# A nanobody against a DUF4325 domain-containing protein

A tryptophan on a loop is the landmark of this site on the target, a DUF4325 domain-containing protein from Sphingobacteriaceae. Beside it lie a strand bearing lysines and helices that mix charged, polar and nonpolar side chains. Every structure and binding effect described here was predicted by computation, and none was measured in a laboratory.

The target, possibly one domain of the full protein: MDLMISQVIDGNTAIAPSKGESVHEKIKQALIDQETVILDFTGMELMTTAFLNSAIGQLYAEFSTELLRDKLKIKWISQSDAVLLKKVTDTAKIYFANPADFEGNINERING

The starting nanobody: EVQLVESGGGLVQAGGSLRLSCVASGITIDDDQMAWYRQPPGNERDWVATIQGSDTKYADSVKGRFTVSRDNAKNTLYLQMNSLEPEDTATYYCWDAEDYIWGQGTLVTVSS

Predicted starting complex, target first:
């Protein structure tokens, strides 16, 4: 399934988390249906980390890193937007893999 | 560990040819958006060519002279450089958009 971001959000600027949620839901449904998703960044002029976290970062709460690497592919992303996406996905991988460690680990309070 | 390692650079006379290789390890690069960039001495890193699946795009300065390709069985990205000119002198870098990974670069020097 090809998903063009500019078509999903009906625009070239991806700022609001609510627009990210629209993209998120389409990706999530396709992954549940066991489809490979190709997320197309063609025509995007402005993207924020808030949008990217809502659209993509939150997927790491529901899907493994391995599945997302295999089934969620990107195309035609600019180098500058790829920097933002990497920051978002790196943070999401850490947060959802170890929520207790990220939130100040309860073991430190008990054992400390 | 995920790594990209470029090779094939060297000294070549104007009009000559070189083939650069970028070997990936720790990931499978099948269908990833990947690109070649180059950094001339004392200048910023410039885009050269992009491949995504079977689709390719080239900077105007290299169209018709350079060809980007990929061998999935060897997990390797290539840049075939023909009709080399002194202005092609640069350190050439391989980039993978999916994991936002750069290689360490390989130096190409084109002498007149």

Numbering runs sequentially along each chain and follows no antibody scheme. At the start, the binder's Gln33 in CDR1 and Thr50, Gln52, Asp55 and Lys57 in CDR2 gathered around target Trp76. Binder Asp32 and Asp99 paired with target Arg69, and CDR3 extended across the strand to the helix carrying Gln79 and Lys86. All mutations were in the binder, each made on the best design so far.

## CDR1 and the target's Arg69

In the Asp32→Thr design, predicted recognition of the target was far poorer than at the start. Asp32 had formed salt bridges with target Arg69 and Lys73, and with threonine there the model found no reliable binding pose. A neutral side chain probably could not stand in for a carboxylate between these positive charges.

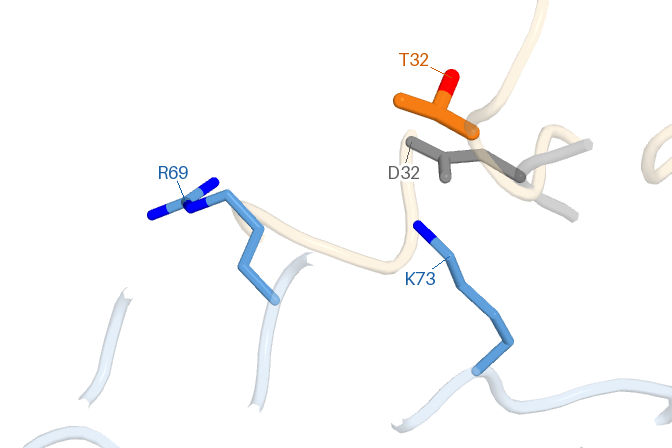
Asp32→Thr, with the old side chain in gray, the new one in orange, and target Arg69 and Lys73 in blue. Dashes in these pictures mark polar contacts in a single prediction; some don't hold up in repeat predictions, and the text doesn't count them.

Judged against the starting design, the Thr28→Lys design's modelled hold was neither firmer nor looser. Thr28 had hydrogen-bonded to target Arg69 through its backbone, whereas lysine only grazed that residue. The bond apparently mattered little, and the starting design was kept.

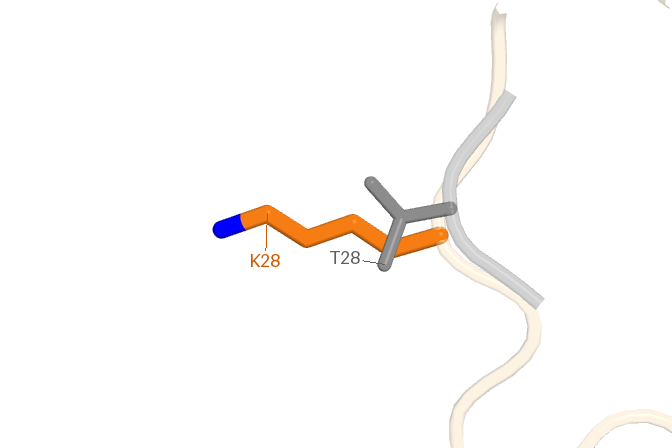
Thr28→Lys, with no target residue near enough to be drawn.

## Around the target's Trp76 loop

When it came to Gln52→Val, predicted binding got much better, and this became the best design so far. Both side chains rested against target Lys75 and Trp76, so the partners had not changed. Valine is compact, nonpolar and less flexible than glutamine, which may have suited the indole ring and the hydrocarbon stem of the lysine.

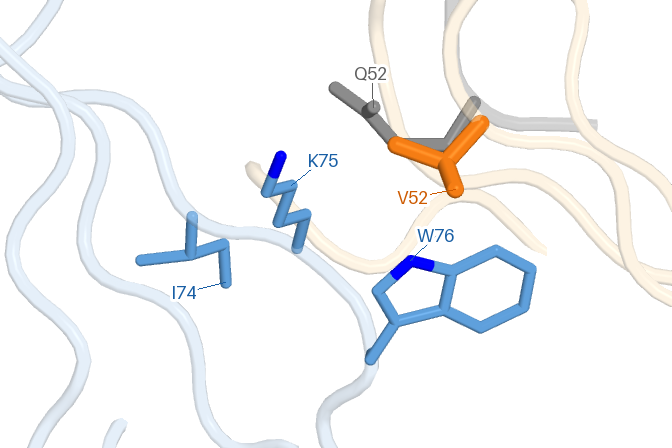
Gln52→Val beside target Ile74, Lys75 and Trp76.

With Asp32→Gln and Gln33→Val together, computed recognition was far poorer than in the Val52 design, and no dependable pose emerged. The first mutation removed the charge that paired with target Arg69 and Lys73. The second replaced a residue that lay against target Trp76 and hydrogen-bonded to the backbone of Trp76 and Ile77, bonds a valine side chain cannot make. Either loss could have contributed.

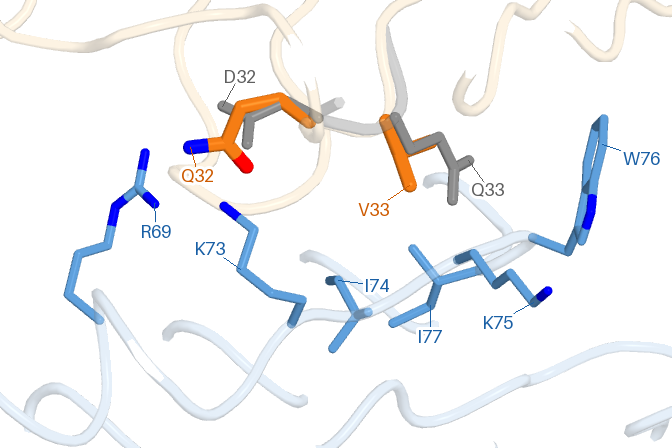
Asp32→Gln and Gln33→Val, laid onto the earlier pose, near target Arg69, Lys73, Trp76 and Ile77.

Against the same Val52 design, the combination of Val52→Tyr, Lys57→Tyr and Tyr100→Leu had a much looser predicted hold. The model could not place this binder with confidence. Aromatic rings at 52 and 57 may have crowded target Trp76, while leucine in CDR3 lacked the hydroxyl of Tyr100, which had hydrogen-bonded to target Gln79 and lain along Ala82, Val83 and Lys86. These effects could not be separated.

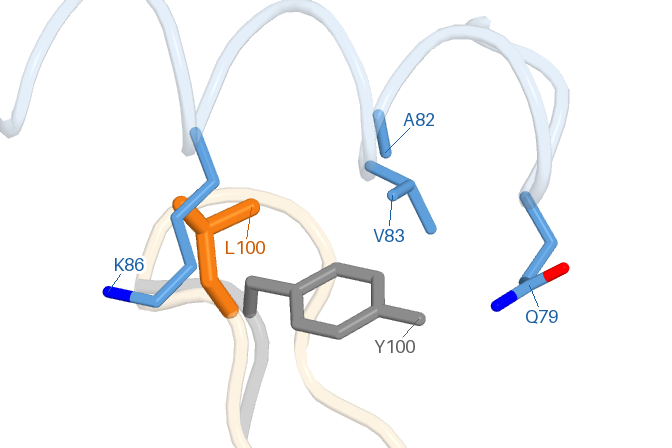
Tyr100→Leu, laid onto the earlier pose, beside target Gln79, Ala82, Val83 and Lys86.

## CDR3 and the target's helices

As for Val52→Gln, Ala97→Lys and Asp99→Asn, modelled binding got much worse, with no convincing pose. This design undid the valine gain and neutralized Asp99, a salt-bridge partner of target Arg69. It also put a long, positive side chain where Ala97 had only brushed target Ile74 and Ile77, plausibly an awkward place for a charge.

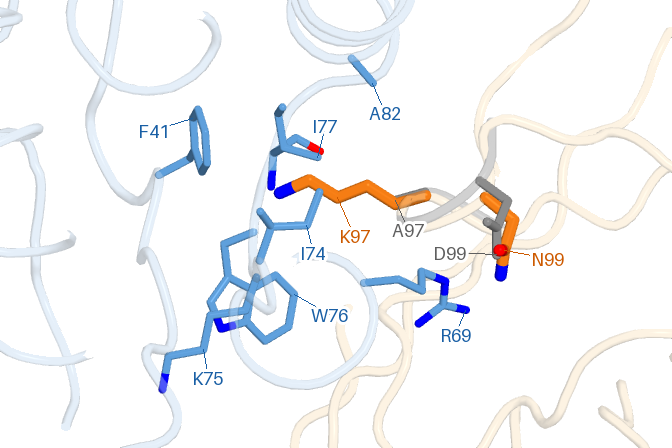
Ala97→Lys and Asp99→Asn, laid onto the earlier pose, with target residues including Phe41, Arg69, Ile74 and Ile77.

In the Asp99→Glu design, predicted recognition was about equal to that of the best design so far, and the mutation was not kept. The longer acid gave up the salt bridge to target Arg69 and made only glancing contact with Arg69 and Lys86. Binder Glu98 also stopped packing against target Lys73. Keeping a negative charge near this basic surface may have cushioned those losses.

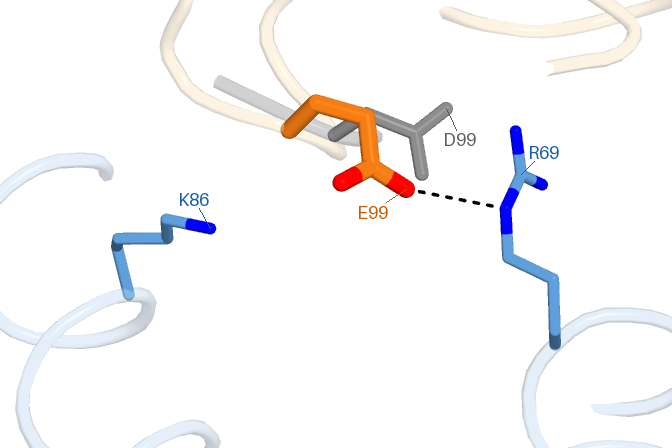
Asp99→Glu with target Arg69 and Lys86.

Compared with the Val52 design, the Asp99→Asn design's computed hold was looser. Asparagine made no lasting contact with the target, and binder Asp32 also lost its salt bridges to target Arg69 and Lys73. Since asparagine is about the size of aspartate, the contrast with glutamate suggests that charge mattered more here than length.

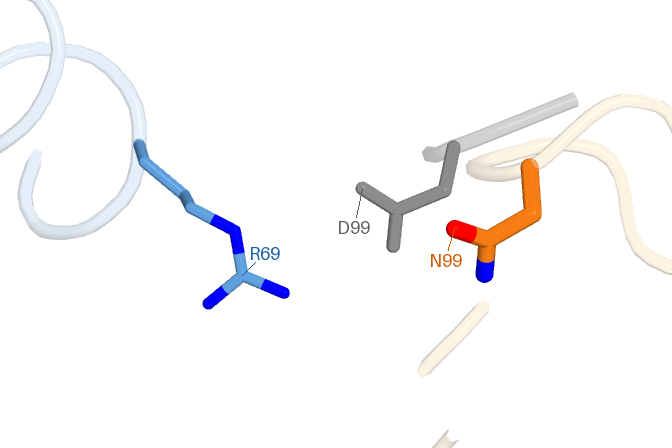
Asp99→Asn with target Arg69.

With Asp55→Arg and Asp99→Tyr, predicted binding got much worse, and the pose became uncertain. Asp55 had leaned on target Trp76, and Asp99 had paired with target Arg69. Removing both acids and adding an arginine probably made the binder a poorer match for a positively charged site, though the share of each mutation is unknown.

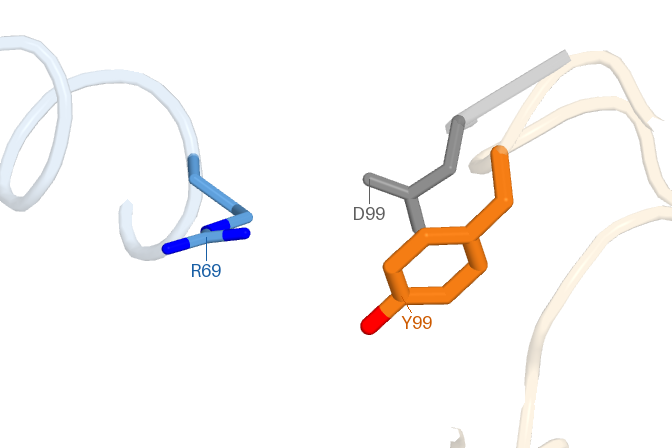
Asp99→Tyr with target Arg69.

In the Trp95→Gln design, modelled recognition roughly matched that of the best design so far, so Trp95 stayed. Its ring had covered target Gln79 and Ala82. Glutamine instead hydrogen-bonded to Gln79, and binder Tyr37 gained a hydrogen bond to the same residue. The polar contacts seem to have made up for the lost packing.

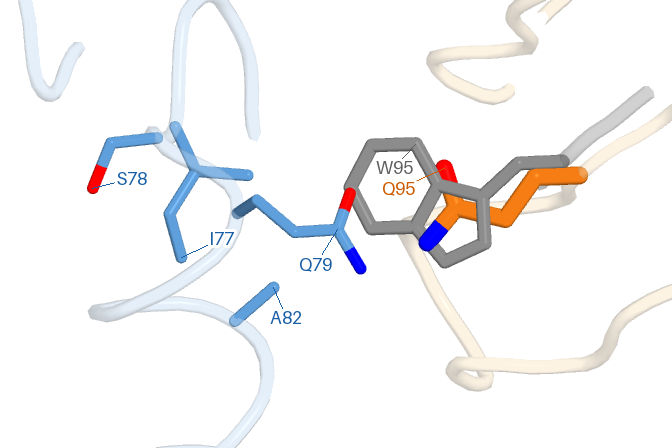
Trp95→Gln beside target Ile77, Ser78, Gln79 and Ala82.

Judged against the Val52 design, the pairing of Val52→Asp and Trp95→Tyr had a far looser predicted hold. No trustworthy pose was found. Aspartate put a charge where valine had met target Lys75 and Trp76, and tyrosine offered a smaller ring to target Gln79 and Ala82. Because position 95 had tolerated glutamine, the cost of burying an acid at 52 is the likelier cause, but neither mutation was tested alone.

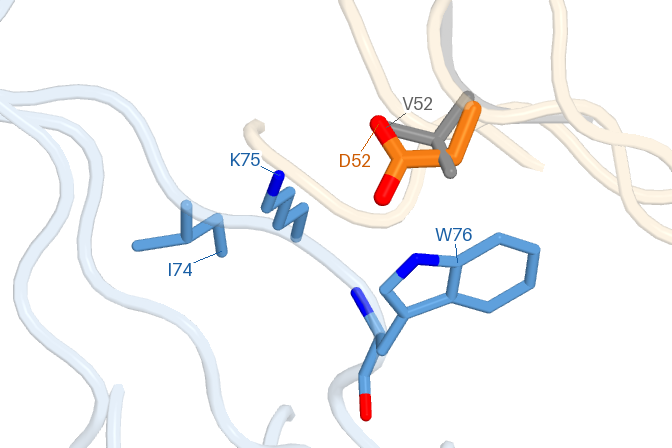
Val52→Asp, laid onto the earlier pose, beside target Ile74, Lys75 and Trp76.

When it came to Asp99→Glu with Tyr100→Glu, computed binding got much better, and both were carried forward with Val52. Glu99 formed a salt bridge with target Lys86, where Asp99 had paired with Arg69. Like the tyrosine before it, Glu100 hydrogen-bonded to target Gln79 and lay against Ala82, Val83 and Lys86.

Asp99→Glu alone had changed little, so the gain needed Glu100, either by itself or in cooperation with Glu99. Glutamate may have done much of the tyrosine's job while adding negative charge near the target's lysine.

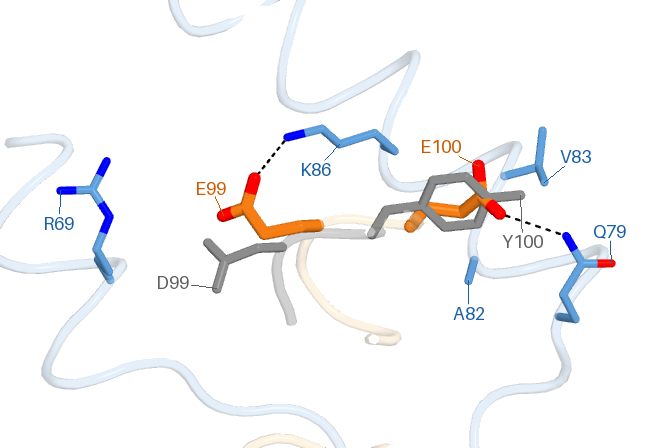
Asp99→Glu and Tyr100→Glu with target Arg69, Gln79, Ala82, Val83 and Lys86.

## The target's strand and its charged neighbors

In the design with Thr28→Asp, Ser54→Gly and Glu98→Trp, predicted recognition improved over the best design so far, and all three were kept. Asp28 only skimmed target Arg69, and position 54 made no steady contact before or after. Glu98 had lain along target Lys73 and Ile74, with a salt bridge to the former and a hydrogen bond to the backbone of the latter. Trp98 instead spread across target Arg69, Leu72, Ile74 and Leu85.

Burying that largely nonpolar patch may have outweighed the lost polar bonds, which included binder Asp32's salt bridge to Lys73. No design isolated the tryptophan, however, so its role remains an inference.

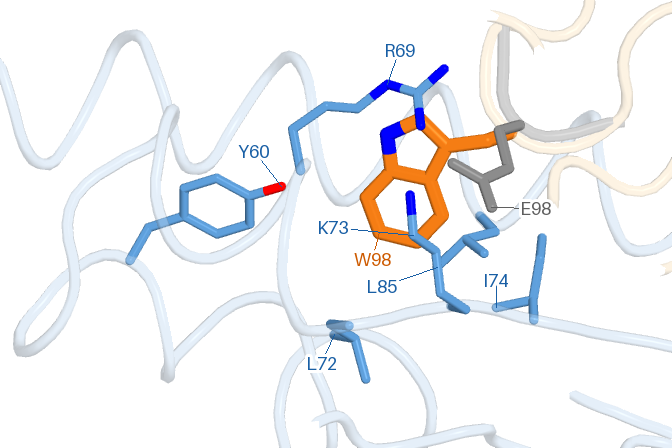
Glu98→Trp among target Tyr60, Arg69, Leu72, Lys73, Ile74 and Leu85.

Set against this Trp98 design, the one with Asp28→Lys, Asp30→Glu and Asp32→Ile had a looser modelled hold. Asp32's salt bridge to target Arg69 vanished, as did the faint contacts of Asp28 with Arg69 and Asp30 with Lys73. Binder Trp98 and Glu99, which had both engaged Arg69 in the parent design, lost those interactions too. The CDR1 acids may therefore have helped position the arginine for CDR3.

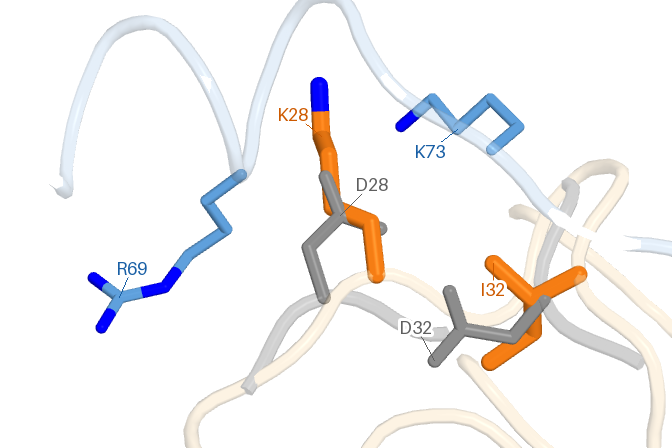
Asp28→Lys and Asp32→Ile with target Arg69 and Lys73.

As for Thr50→Leu, Glu99→Tyr and Glu100→Gln, predicted binding got much worse. Leucine still touched target Trp76. Tyr99 hydrogen-bonded to and rested on target Arg69, replacing Glu99's salt bridges to Arg69 and Lys86, while Gln100 stayed against the helix but lost the hydrogen bond to target Gln79. Elsewhere, binder Asp28 gained a backbone hydrogen bond to Arg69, and Trp98 slipped off target Leu85. The loss of both negative charges is a plausible explanation, although the leucine may have contributed.

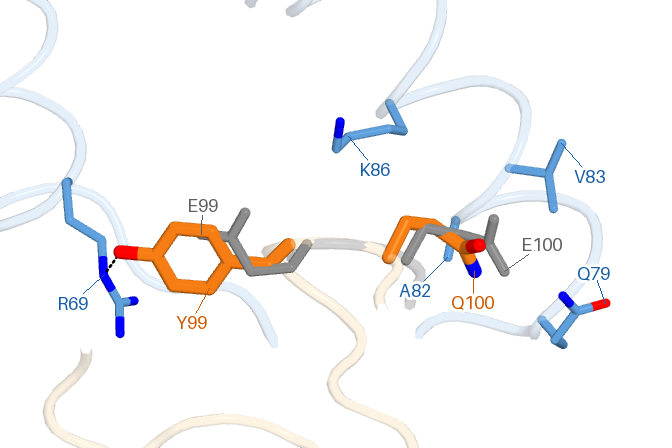
Glu99→Tyr and Glu100→Gln with target Arg69, Gln79, Ala82, Val83 and Lys86.

## CDR2 and the neighboring loops

In the design with Asp31→His, Lys57→Leu and Trp95→Tyr, computed recognition was far poorer than in the Trp98 design. Asp31 had rested against target Lys73, Lys57 against Trp76, and Trp95 against Gln79 and Ala82. With no reliable new pose, the contacts could not show which change mattered. Tyr95 had also appeared in an earlier design that fared poorly, but again in company.

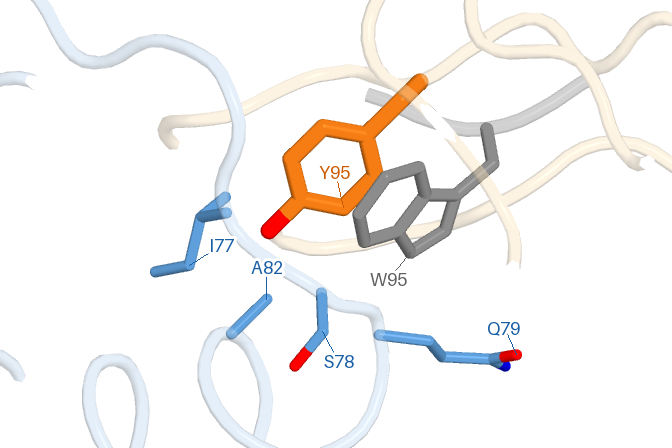
Trp95→Tyr beside target Ile77, Ser78, Gln79 and Ala82.

Judged against the best design so far, the combination of Asp32→Arg, Lys57→Ser and Trp98→Phe had a looser predicted hold. Arg32 made no stable contact where aspartate had paired with target Arg69, as might be expected of like charges. Ser57 still met target Trp76. Phe98 kept target Ile74 but no longer covered Arg69, Leu72 or Leu85, so the charge reversal and the smaller ring may both have counted.

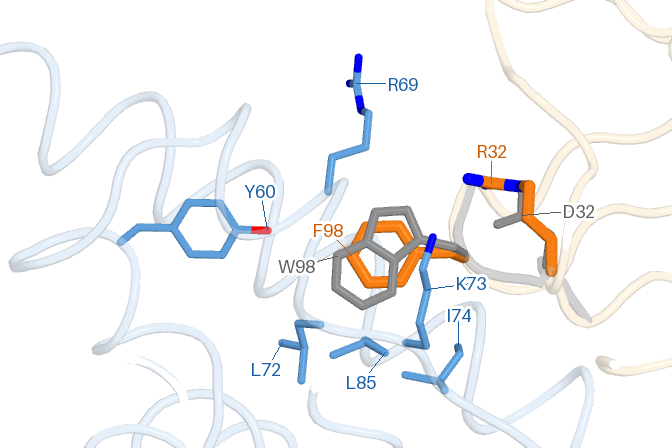
Asp32→Arg and Trp98→Phe with target residues including Arg69, Leu72, Ile74 and Leu85.

When it came to Asp55→Leu, modelled binding stayed about where it was, and Asp55 was retained. Both side chains lay against target Trp76, suggesting that this contact neither required a charge nor rewarded extra nonpolar surface.

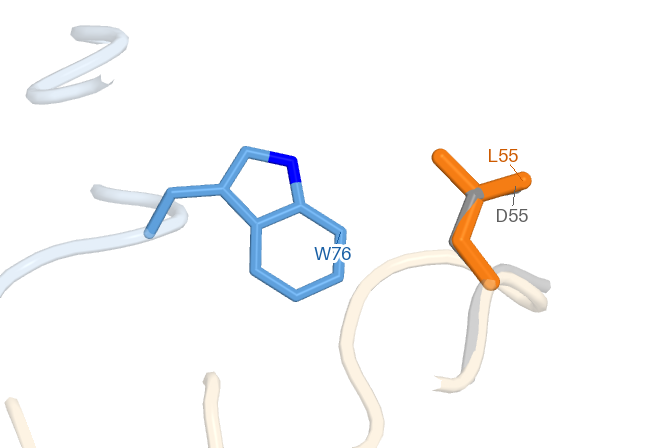
Asp55→Leu beside target Trp76.

## The whole interface

The best design overall carried Thr28→Asp, Gln52→Val, Ser54→Gly, Glu98→Trp, Asp99→Glu and Tyr100→Glu. It was predicted to bind far better than the starting nanobody, and its interface was modelled with confidence.

Its sequence: EVQLVESGGGLVQAGGSLRLSCVASGIDIDDDQMAWYRQPPGNERDWVATIVGGDTKYADSVKGRFTVSRDNAKNTLYLQMNSLEPEDTATYYCWDAWEEIWGQGTLVTVSS

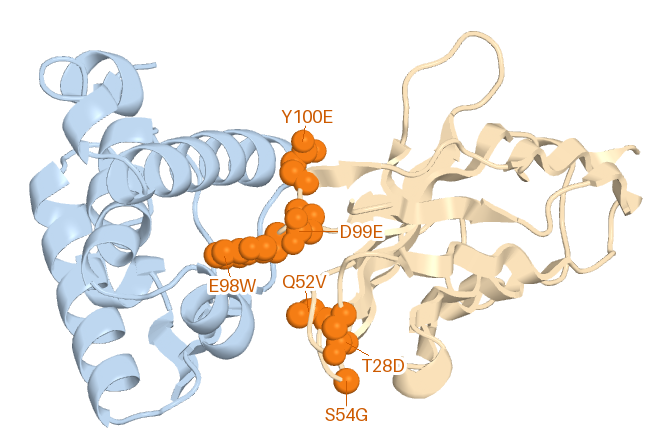
The final complex, with the target in pale blue, the binder in pale orange, and side chains that differ from the start as orange spheres.

The predictions favor a binder that surrounds target Trp76 and meets the nearby positive charges with acids. At the tryptophan, they favor a compact nonpolar side chain at binder position 52, where valine gave the only gain from a lone mutation. Gln33 supplied hydrogen bonds to the loop's backbone, though it was never changed alone. For the charges, they favor Asp32 facing target Arg69, Glu99 between Arg69 and Lys86, and Glu100 along the helix by Gln79. A large aromatic at 98, reaching target Leu72, Ile74 and Leu85, also appears useful, on the evidence of combined mutations.

Binder positions 28, 55 and 95 each tolerated a quite different side chain with little predicted effect. The changes to avoid are removing the negative charge at 32 or 99 and, less certainly, placing a charged or bulky residue at 52 or shrinking the ring at 98.